# Fitting a nanobody to a helical face of shikimate kinase

How does a binder cover exposed hydrocarbon while satisfying the polar groups around it? This site on shikimate kinase from Lactobacillales poses that problem: a mostly helical surface mixes valine, isoleucine and tyrosine with histidines and carboxylates. Burying the nonpolar parts releases water, but any polar group covered along with them needs a new partner.

Target sequence: MKENIVLIGMPGSGKSTLARMLSNKLRMPMIDLDTEIETYTQKEISQLFEIGESHFRDIETEVAKKFALKKNLIISTGGGIILREENMRALQKNGIVIFLNRHIEKISDDVQIATRPLLKDGVERLQKLYVERIDLYHKYAHITIENNDNLIMALNEIIEALNAYVQKGTANEI

Starting nanobody (VHH) sequence: DVQLQASGGGSVQAGGSLRLSCVASQNISDFEYMGWYRQVPGSQRERVALIALEYTYSAGSVEGRFTISRDNAKNSIYLQMNNLKPEDSAVYYCRAYKRRIYWGQGTQVTVSS

Modelled complex:
């Protein structure tokens, strides 16, 4: 497979980790769009959001379009990449978009462990983001992969789904 | 295989009420979410309401008028539709998600001015 692989999903769904594992397994270079945004701007993501969310989203769109033009690249995206249709049109042009679905209760458990149990609004915020975004993840994904058990299982499922997707695409070209 | 059976549609005068029901063939606690969508001929289905875990959502166009609820014992979700308007006329579908999307058959709601 020689196209881009684009990972989308909620914060905490495992996008960056699985992107690195895929990069190793498939011997494809990978990038993390949030890291590339920080390199491009020489500012942390949090600093960009302090200026304004629309400012961050404009930069996110610019950087996403730049990397979407490349080939043979694994692209890990921020959780909000799907909020602008133009991001996803660009990424879908050369890329297979994979939605990494991790149950919000499992993401919530990790947040409570990492941020202490006093942060109940963190769980409510995750629920709100899920409801706001789930239809967009469904809309733009070519493939959906569950990441609820362990990373090796998710990695293997991604590879199997990619192989099946490419074979369908090849059959349809004739 | 998951089956969703929607019912409760019909014709009503503007300002009236209807209650839609959707019965699932398996425990509804198994789904990541369930919801109600509607479609006018020639348009895409639009989300009207959704329930995920304890969180409920209603679209802005129906906020305050439509309420989604669930009854685990009856394996059902509901859409209580109050103060109906002609622009609410559509085919209403229930949807559930676990690993993939499942759709029920639609139920027609027609609101006369």
């Amino acid at each position: 497979m020689k196209e881009n692989i684009v990972l989308i999903g909620m914060p905490g769904s495992g996008k960056s980790t699985l992107a690195r594992m895929l990069s190793n397994k498939l011997r494809m270079p990978m990038i993390d769009l949030d890291t590339e945004i920080e390199t491009y701007t020489q500012k942390e993501i949090s600093q960009l959001f302090e200026i304004g969310e629309s400012h961050f989203r404009d930069i996110e769109t610019e950087v996403a379009k730049k990397f979407a033009l490349k080939k043979n690249l694994i692209i890990s995206t921020g959780g909000g990449i799907i909020l602008r249709e133009e991001n996803m049109r660009a990424l879908q042009k050369n890329g297979i978009v994979i939605f990494l679905n991790r149950h919000i209760e499992k993401i919530s458990d990790d947040v409570q462990i990492a941020t202490r149990p006093l942060l109940k609004d963190g769980v409510e915020r995750l629920q709100k983001l899920y409801v706001e975004r789930i239809d967009l993840y469904h809309k733009y994904a070519h493939i959906t992969i569950e990441n609820n058990d362990n990373l090796i299982m998710a990695l293997n499922e991604i590879i199997e789904a990619l192989n099946a997707y490419v074979q369908k695409g090849t059959a349809n070209e004739i | 295989d998951v089956q969703l059976q929607a019912s409760g549609g019909g014709s009503v005068q503007a300002g009236g009420s209807l209650r839609l029901s959707c019965v699932a063939s398996q425990n509804i606690s198994d789904f990541e979410y369930m919801g109600w969508y509607r479609q006018v001929p020639g348009s895409q289905r639009e989300r009207v309401a959704l329930i995920a875990l304890e969180y409920t959502y209603s679209a802005g166009s129906v906020e305050g008028r439509f309420t989604i609820s669930r009854d685990n014992a009856k394996n059902s979700i509901y859409l209580q539709m109050n103060n109906l308007k002609p622009e609410d006329s559509a085919v209403y579908y229930c949807r559930a998600y676990k690993r993939r999307i499942y759709w029920g058959q639609g139920t027609q709601v027609t609101v006369s001015s």

Numbering runs sequentially along each chain and follows no antibody scheme. All structures and effects on binding described here come from computation, not experiment.

At the start, the nanobody's CDR2 lies against target I104 and the helix bearing Q127, Y130 and V131. CDR1 reaches target N101, H103, Y130, I134 and H138, while CDR3 meets H138 and E146. Binder Y37, R47 and R95 surround target D135. Each variant is made from, and compared with, the best design so far, called the template. Replacements are always in the binder.

## Y97->R

Y97 in CDR3 rests against target H138. With arginine here, predicted binding is greatly reduced, and the model cannot place the nanobody reliably. A positive charge might seem suited to nearby target E146, but a flexible arginine probably cannot stand in for the flat ring. The starting design remains the template.

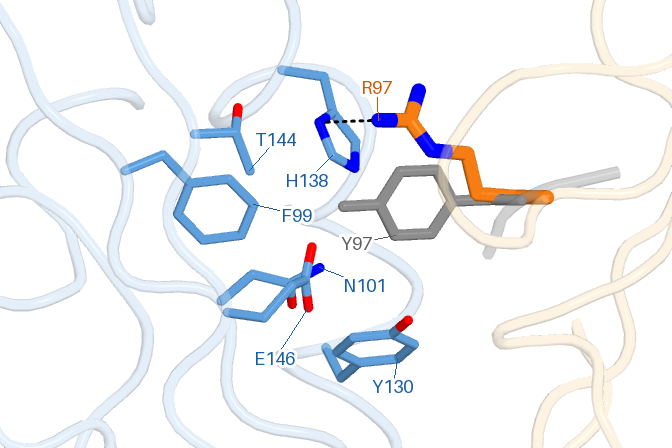
Y97->R near target H138 and E146, with the old side chain gray, the new one orange and target residues blue, as in all the close-ups. Here and below, any dashes link polar atoms that lie close in one sampled model; the text follows the consensus of the predictions, so the two can differ.

## E32->D + Y57->M

E32 in CDR1 hydrogen-bonds to target N101, H103 and Y130, leans on H103 and sits near the like charge of E146. Y57 in CDR2 touches target V131. Predicted binding is improved, and this variant becomes the template.

D32 keeps the bonds to N101 and H103, loses that to Y130 and remains near E146. M57 spans V131 and E132. Elsewhere, binder L53 gains contact with Q127, and Y33 no longer lies against H138, though their hydrogen bond persists. The shorter acid may fit more neatly, or methionine may follow the helix better; their contributions cannot be separated.

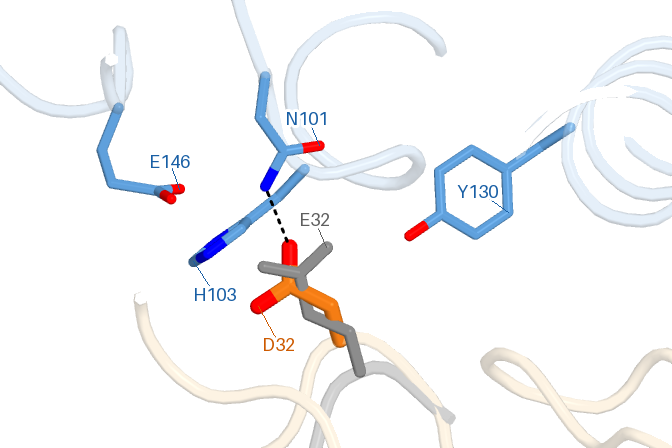
E32->D beside target N101, H103, Y130 and E146.

## Y33->Q + R95->Q

Y33 in CDR1 lies against target Y130 and I134 and hydrogen-bonds to H138. R95 in CDR3 forms a salt bridge with target D135. The pair is computed to be highly unfavorable and yields no trustworthy complex. Glutamine supplies neither an aromatic face nor a positive charge, and either loss could be responsible.

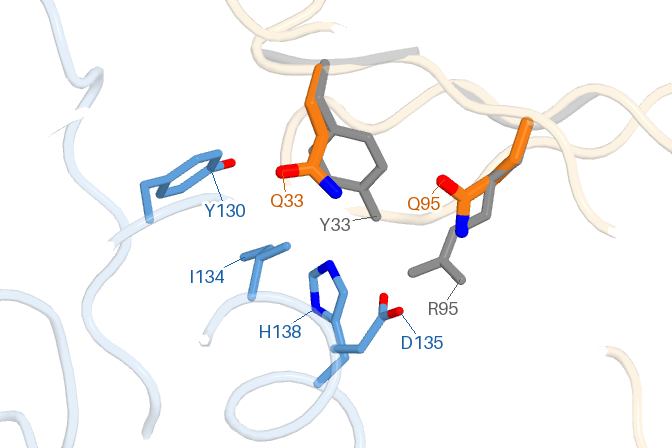
Y33->Q + R95->Q, overlaid on the template's pose, with target Y130, I134, D135 and H138.

## Y97->N

In the current template, Y97 touches target H138 and E146 and hydrogen-bonds to the latter. Asparagine sharply reduces predicted binding, leaving the binding mode uncertain. Its amide can form hydrogen bonds but is probably too short to span these residues. Like arginine, it also lacks a ring to lay against the histidine.

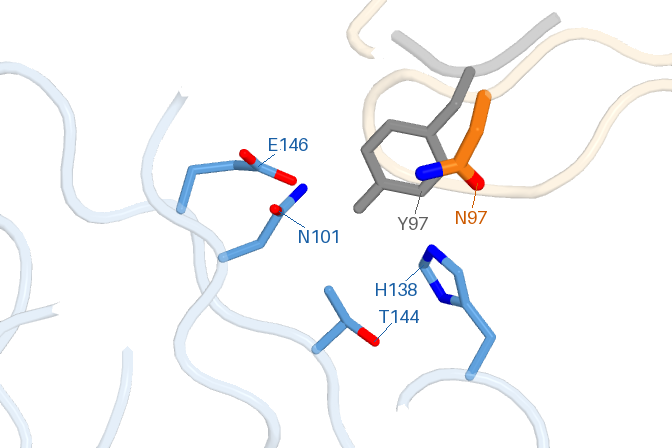
Y97->N among target N101, H138, T144 and E146.

## D32->L

D32 hydrogen-bonds to target N101 and H103, close to the negative charge of E146. Leucine is computed to be very unfavorable, and no dependable pose emerges. Although it removes the possible repulsion, it cannot form side-chain hydrogen bonds, which this polar corner appears to need.

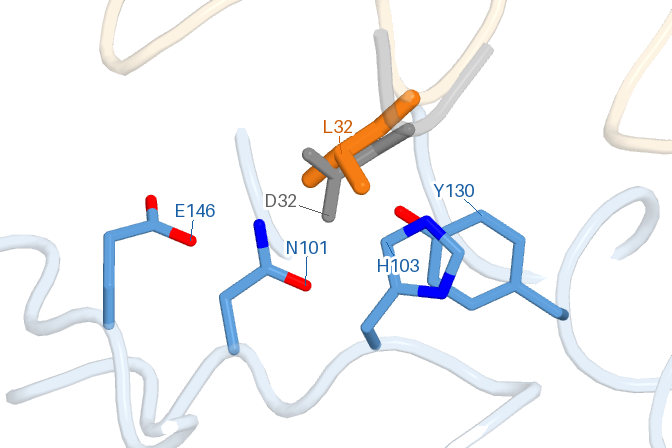
D32->L next to target N101, H103 and E146.

## L50->I

L50 in CDR2 makes a nonpolar contact with target V131. With its isomer in place, predicted binding is improved. I50 touches the same valine, so the contacts do not explain the gain, though branching nearer the backbone may give a snugger fit. The template now carries D32, I50 and M57.

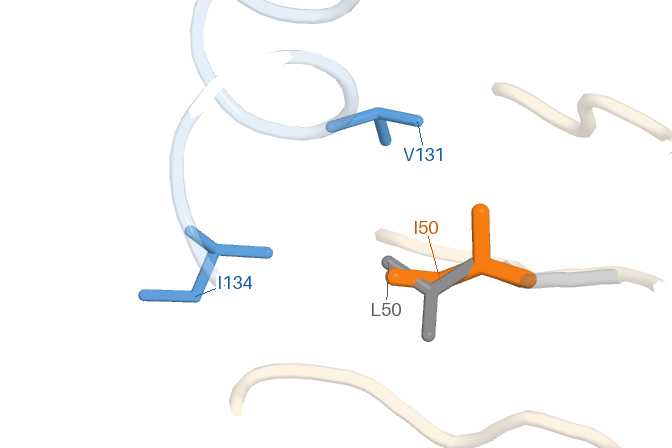
L50->I beside target V131 and I134.

## A52->V + I101->Y

A52 in CDR2 sits against target Y130, and binder I101 in CDR3 against target H138. Together, the larger side chains reduce predicted binding severely, so the template stays.

V52 adds contact with V131, and Y101 hydrogen-bonds to H138 while still touching it. However, binder D32 loses its bond to target N101, and L53 leaves Q127. Extra bulk may shift the nanobody, trading established contacts for new ones, but this variant alone cannot show which replacement is responsible.

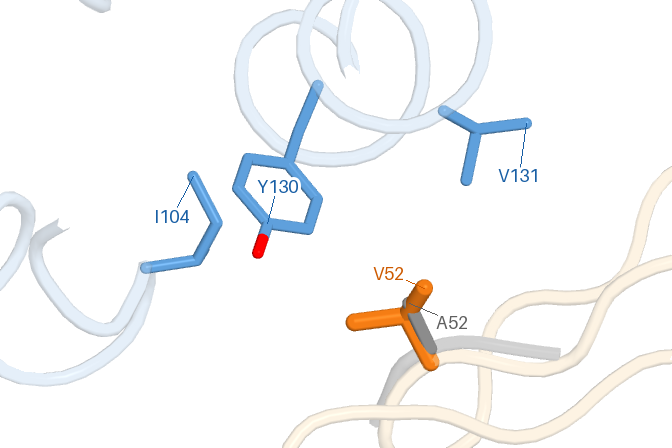
A52->V with target I104, Y130 and V131.

## Y33->L + Y97->N

Y33 contacts target Y130, I134 and H138, while Y97 bridges H138 and E146. Replacing both is computed to be strongly unfavorable, with no well-defined complex. Y97->N is already very costly alone, so little can be learned here about leucine.

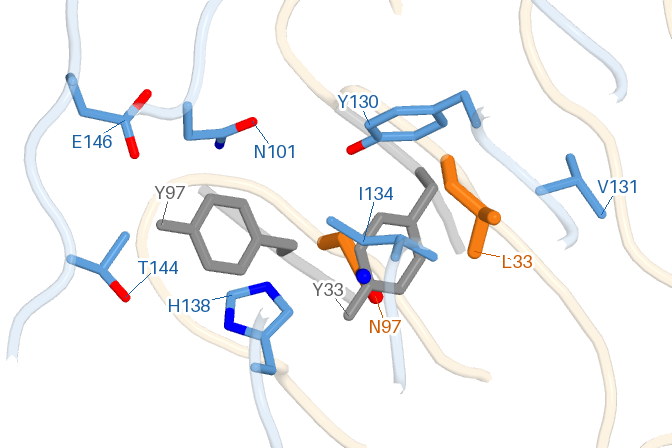
Y33->L + Y97->N around target Y130, I134, H138 and E146.

## Y33->R + L53->I

Y33 covers target Y130 and I134 and bonds to H138; L53 in CDR2 touches target I104 and Q127. Predicted binding is heavily reduced, and the nanobody's placement becomes unreliable. Putting a charge against nonpolar I134 is a plausible cause, although the altered branching at position 53 may contribute.

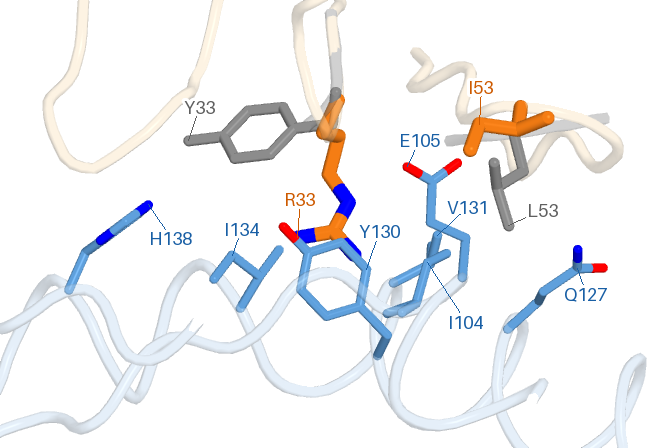
Y33->R + L53->I, superposed on the template's pose, with target I104, Q127, Y130, I134 and H138.

## Y33->L

Here only Y33 changes, the residue whose ring meets target Y130 and I134 and whose hydroxyl bonds to H138. Leucine is computed to be very unfavorable by itself and gives no credible pose. Hydrophobicity alone seems insufficient, since leucine lacks tyrosine's reach, flat face and polar tip.

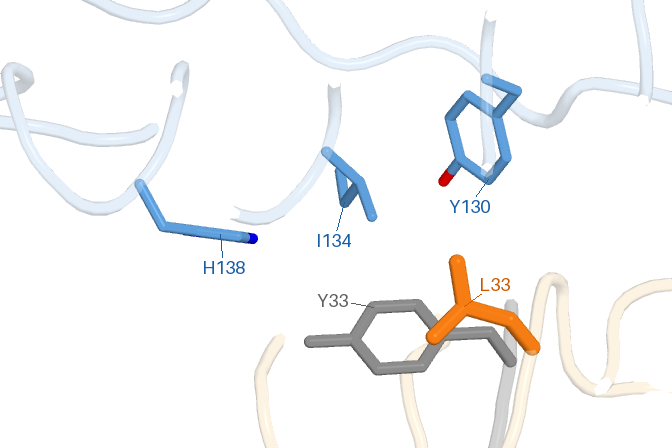
Y33->L facing target Y130, I134 and H138.

## Y33->M

Methionine offers a flexible chain in place of the Y33 contacts with target Y130, I134 and H138. Predicted binding is greatly reduced, and the template is retained.

M33 touches V131 and I134 but neither Y130 nor H138. Binder D32 settles against H103, I104 and Y130, moving away from E146 and losing its bond to N101. Binder Y37 also loses its bond to D135. These shifts suggest that tyrosine 33 helps hold its neighbors in register.

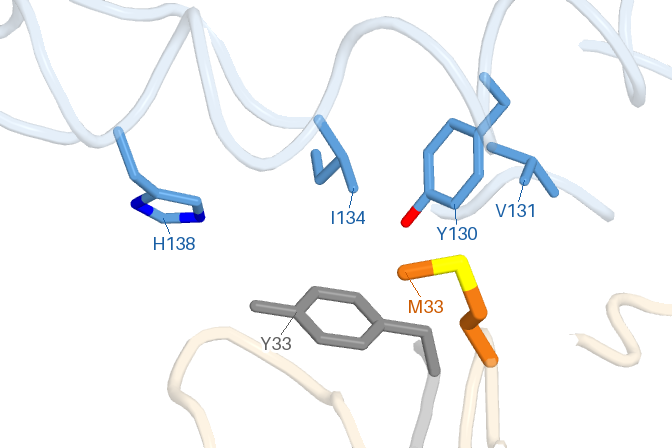
Y33->M with target Y130, V131, I134 and H138.

## Y55->P + Y97->N

Y55 in CDR2 stretches across target E124, Q127, K128 and V131, and Y97 meets H138 and E146. The combination is computed to be highly unfavorable, and its pose cannot be trusted. Proline removes a broad side chain and constrains the loop, but Y97->N could account for the result on its own.

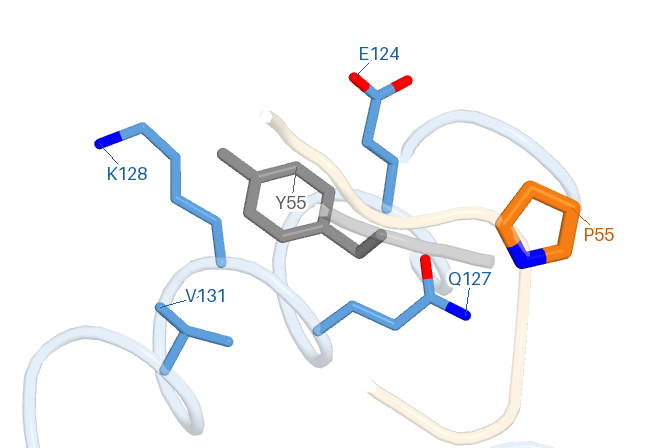
Y55->P, laid onto the template's pose, beside target E124, Q127, K128 and V131.

## A52->E + E54->L

A52 abuts target Y130, whereas its CDR2 neighbor E54 only grazes Q127. Predicted binding is drastically reduced, with no convincing arrangement of the two proteins. Forcing a carboxylate into alanine's place beside an aromatic ring could be costly, though the leucine's role is not isolated.

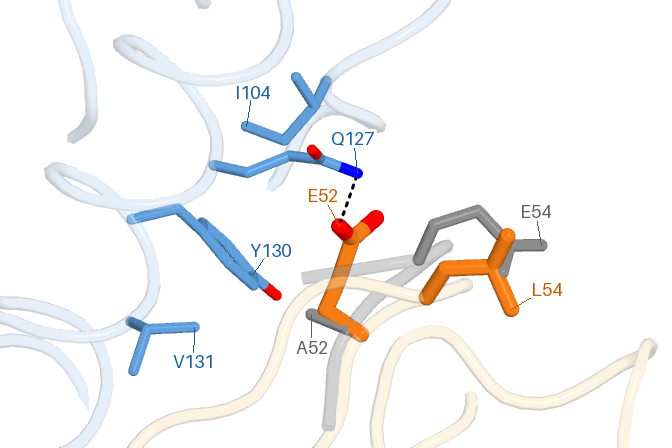
A52->E + E54->L near target I104, Q127, Y130 and V131.

## D32->Q + E54->S

D32 bonds to target N101 and H103 near E146, and E54 skims Q127. With both acids made neutral, predicted binding is reduced, and neither replacement is kept.

Q32 bonds to N101 and Y130 and rests on H103 and Y130, while S54 remains peripheral. Binder Y37 gains contact with D135, and Y97 bonds to N101. Losing the hydrogen bond to H103 may outweigh these additions and the relief of repulsion, but an effect from position 54 cannot be excluded.

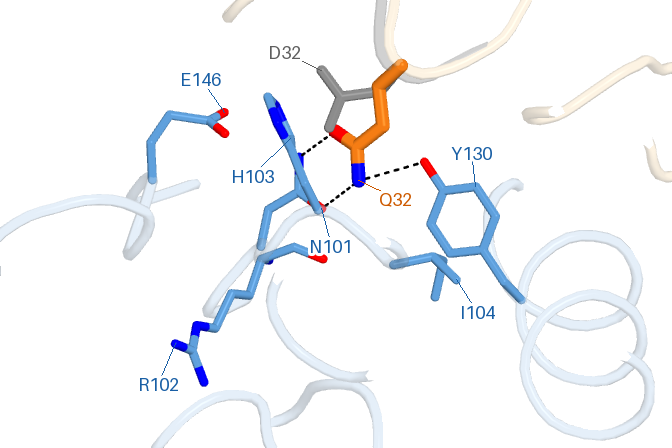
D32->Q among target N101, H103, Y130 and E146.

## Y33->W + Y97->E

Y33 links target Y130, I134 and H138, and Y97 links H138 with E146. These replacements are computed to be strongly unfavorable and leave the complex poorly defined. Tryptophan may be too bulky, while glutamate removes a ring and brings a like charge toward E146. Either could be enough.

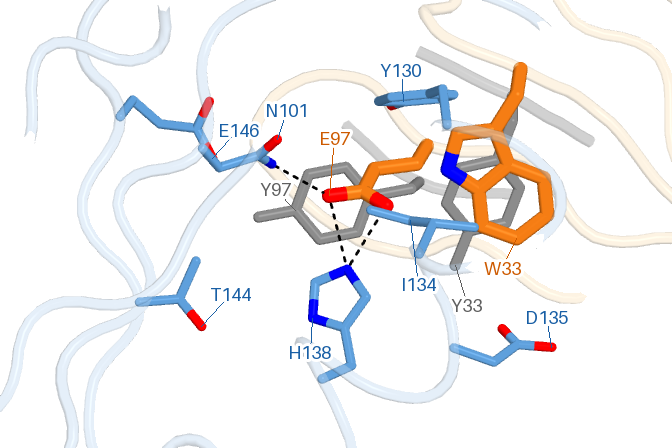
Y33->W + Y97->E with target Y130, I134, H138 and E146.

## Y55->N

Y55 lies along the target helix over E124, Q127, K128 and V131. Asparagine greatly reduces predicted binding. N55 reaches only Q127, and a new contact between binder R47 and target D135 does not compensate. The ring's value probably lies in covering the valine and the hydrocarbon stems of the polar residues together.

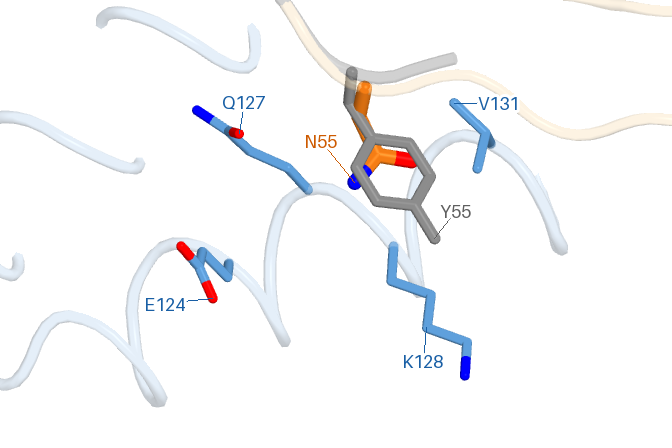
Y55->N against target E124, Q127, K128 and V131.

## A52->Q + L53->D

A52 touches target Y130, and L53 touches I104 and Q127. This polar pair is computed to be unfavorable, so the template stands.

Q52 keeps the Y130 contact and adds a hydrogen bond to Q127, while binder Y37 gains contact with D135. D53 gives up leucine's contacts and sits near the like charge of target E105. That exchange is the likelier source of the loss, though neither replacement is tested alone.

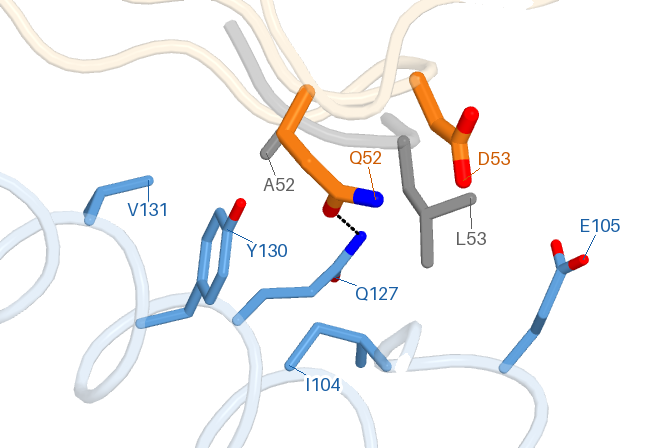
A52->Q + L53->D near target I104, E105, Q127 and Y130.

## A52->V

A52, the small residue against target Y130, now becomes valine on its own. Predicted binding is essentially unchanged, and alanine is kept. V52 adds contact with V131, but binder L53 loses Q127 and M57 loses E132, which may cancel the gain. The large loss from A52->V + I101->Y therefore points to tyrosine 101, alone or in combination with the valine.

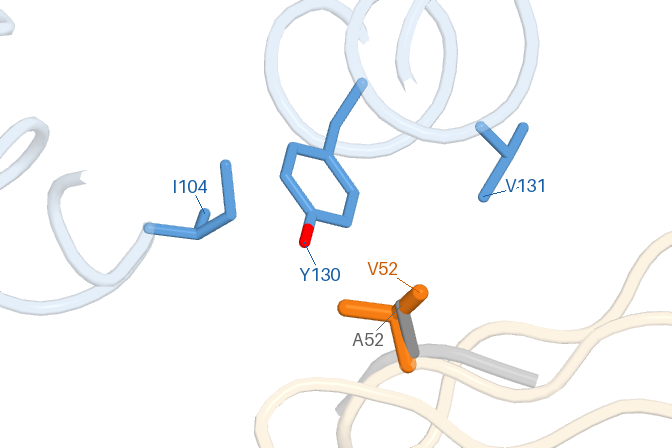
A52->V beside target I104, Y130 and V131.

## What the predictions favor at this site

The best design carries E32->D + L50->I + Y57->M. Its predicted binding is improved over the start, and its interface is modelled with confidence.

Final nanobody sequence: DVQLQASGGGSVQAGGSLRLSCVASQNISDFDYMGWYRQVPGSQRERVAIIALEYTMSAGSVEGRFTISRDNAKNSIYLQMNNLKPEDSAVYYCRAYKRRIYWGQGTQVTVSS

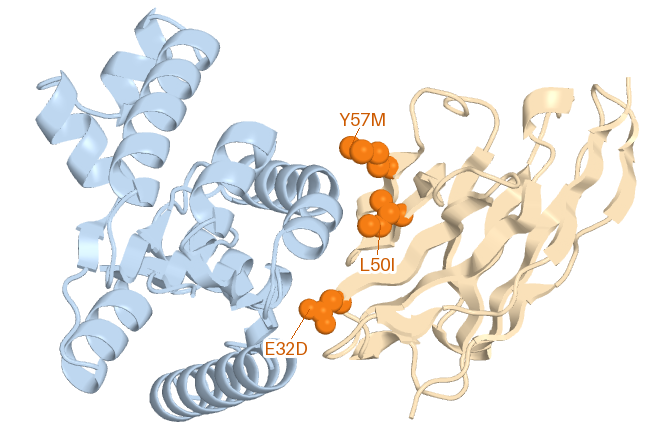
The final complex, with the target pale blue, the binder pale orange and side chains that differ from the start shown as orange spheres.

The predictions favor tyrosine at binder positions 33, 55 and 97. Y33 covers target Y130 and I134 while bonding to H138, Y55 spreads along the helix from E124 to V131, and Y97 joins H138 to E146. Every variant that replaces one of them has much weaker predicted binding.

Position 32 appears to need hydrogen bonds to target N101 and H103, which aspartate supplies despite nearby E146. Around target V131, the favored side chains are nonpolar: isoleucine at 50 and methionine at 57, the latter tested only alongside D32. Position 52 accepts alanine or valine, while L53 and I101 provide compact nonpolar contacts with target I104 and H138, respectively. Binder Y37, R47 and R95 give target D135 a hydrogen bond and salt bridges, although their individual importance is untested.

The predictions argue against shrinking or charging the key tyrosines and against leucine at 32. More tentatively, they disfavor acids at 52 or 53 and a bulky ring at 101. What they favor is a close nonpolar fit around V131 that keeps the surrounding rings and polar partners in place.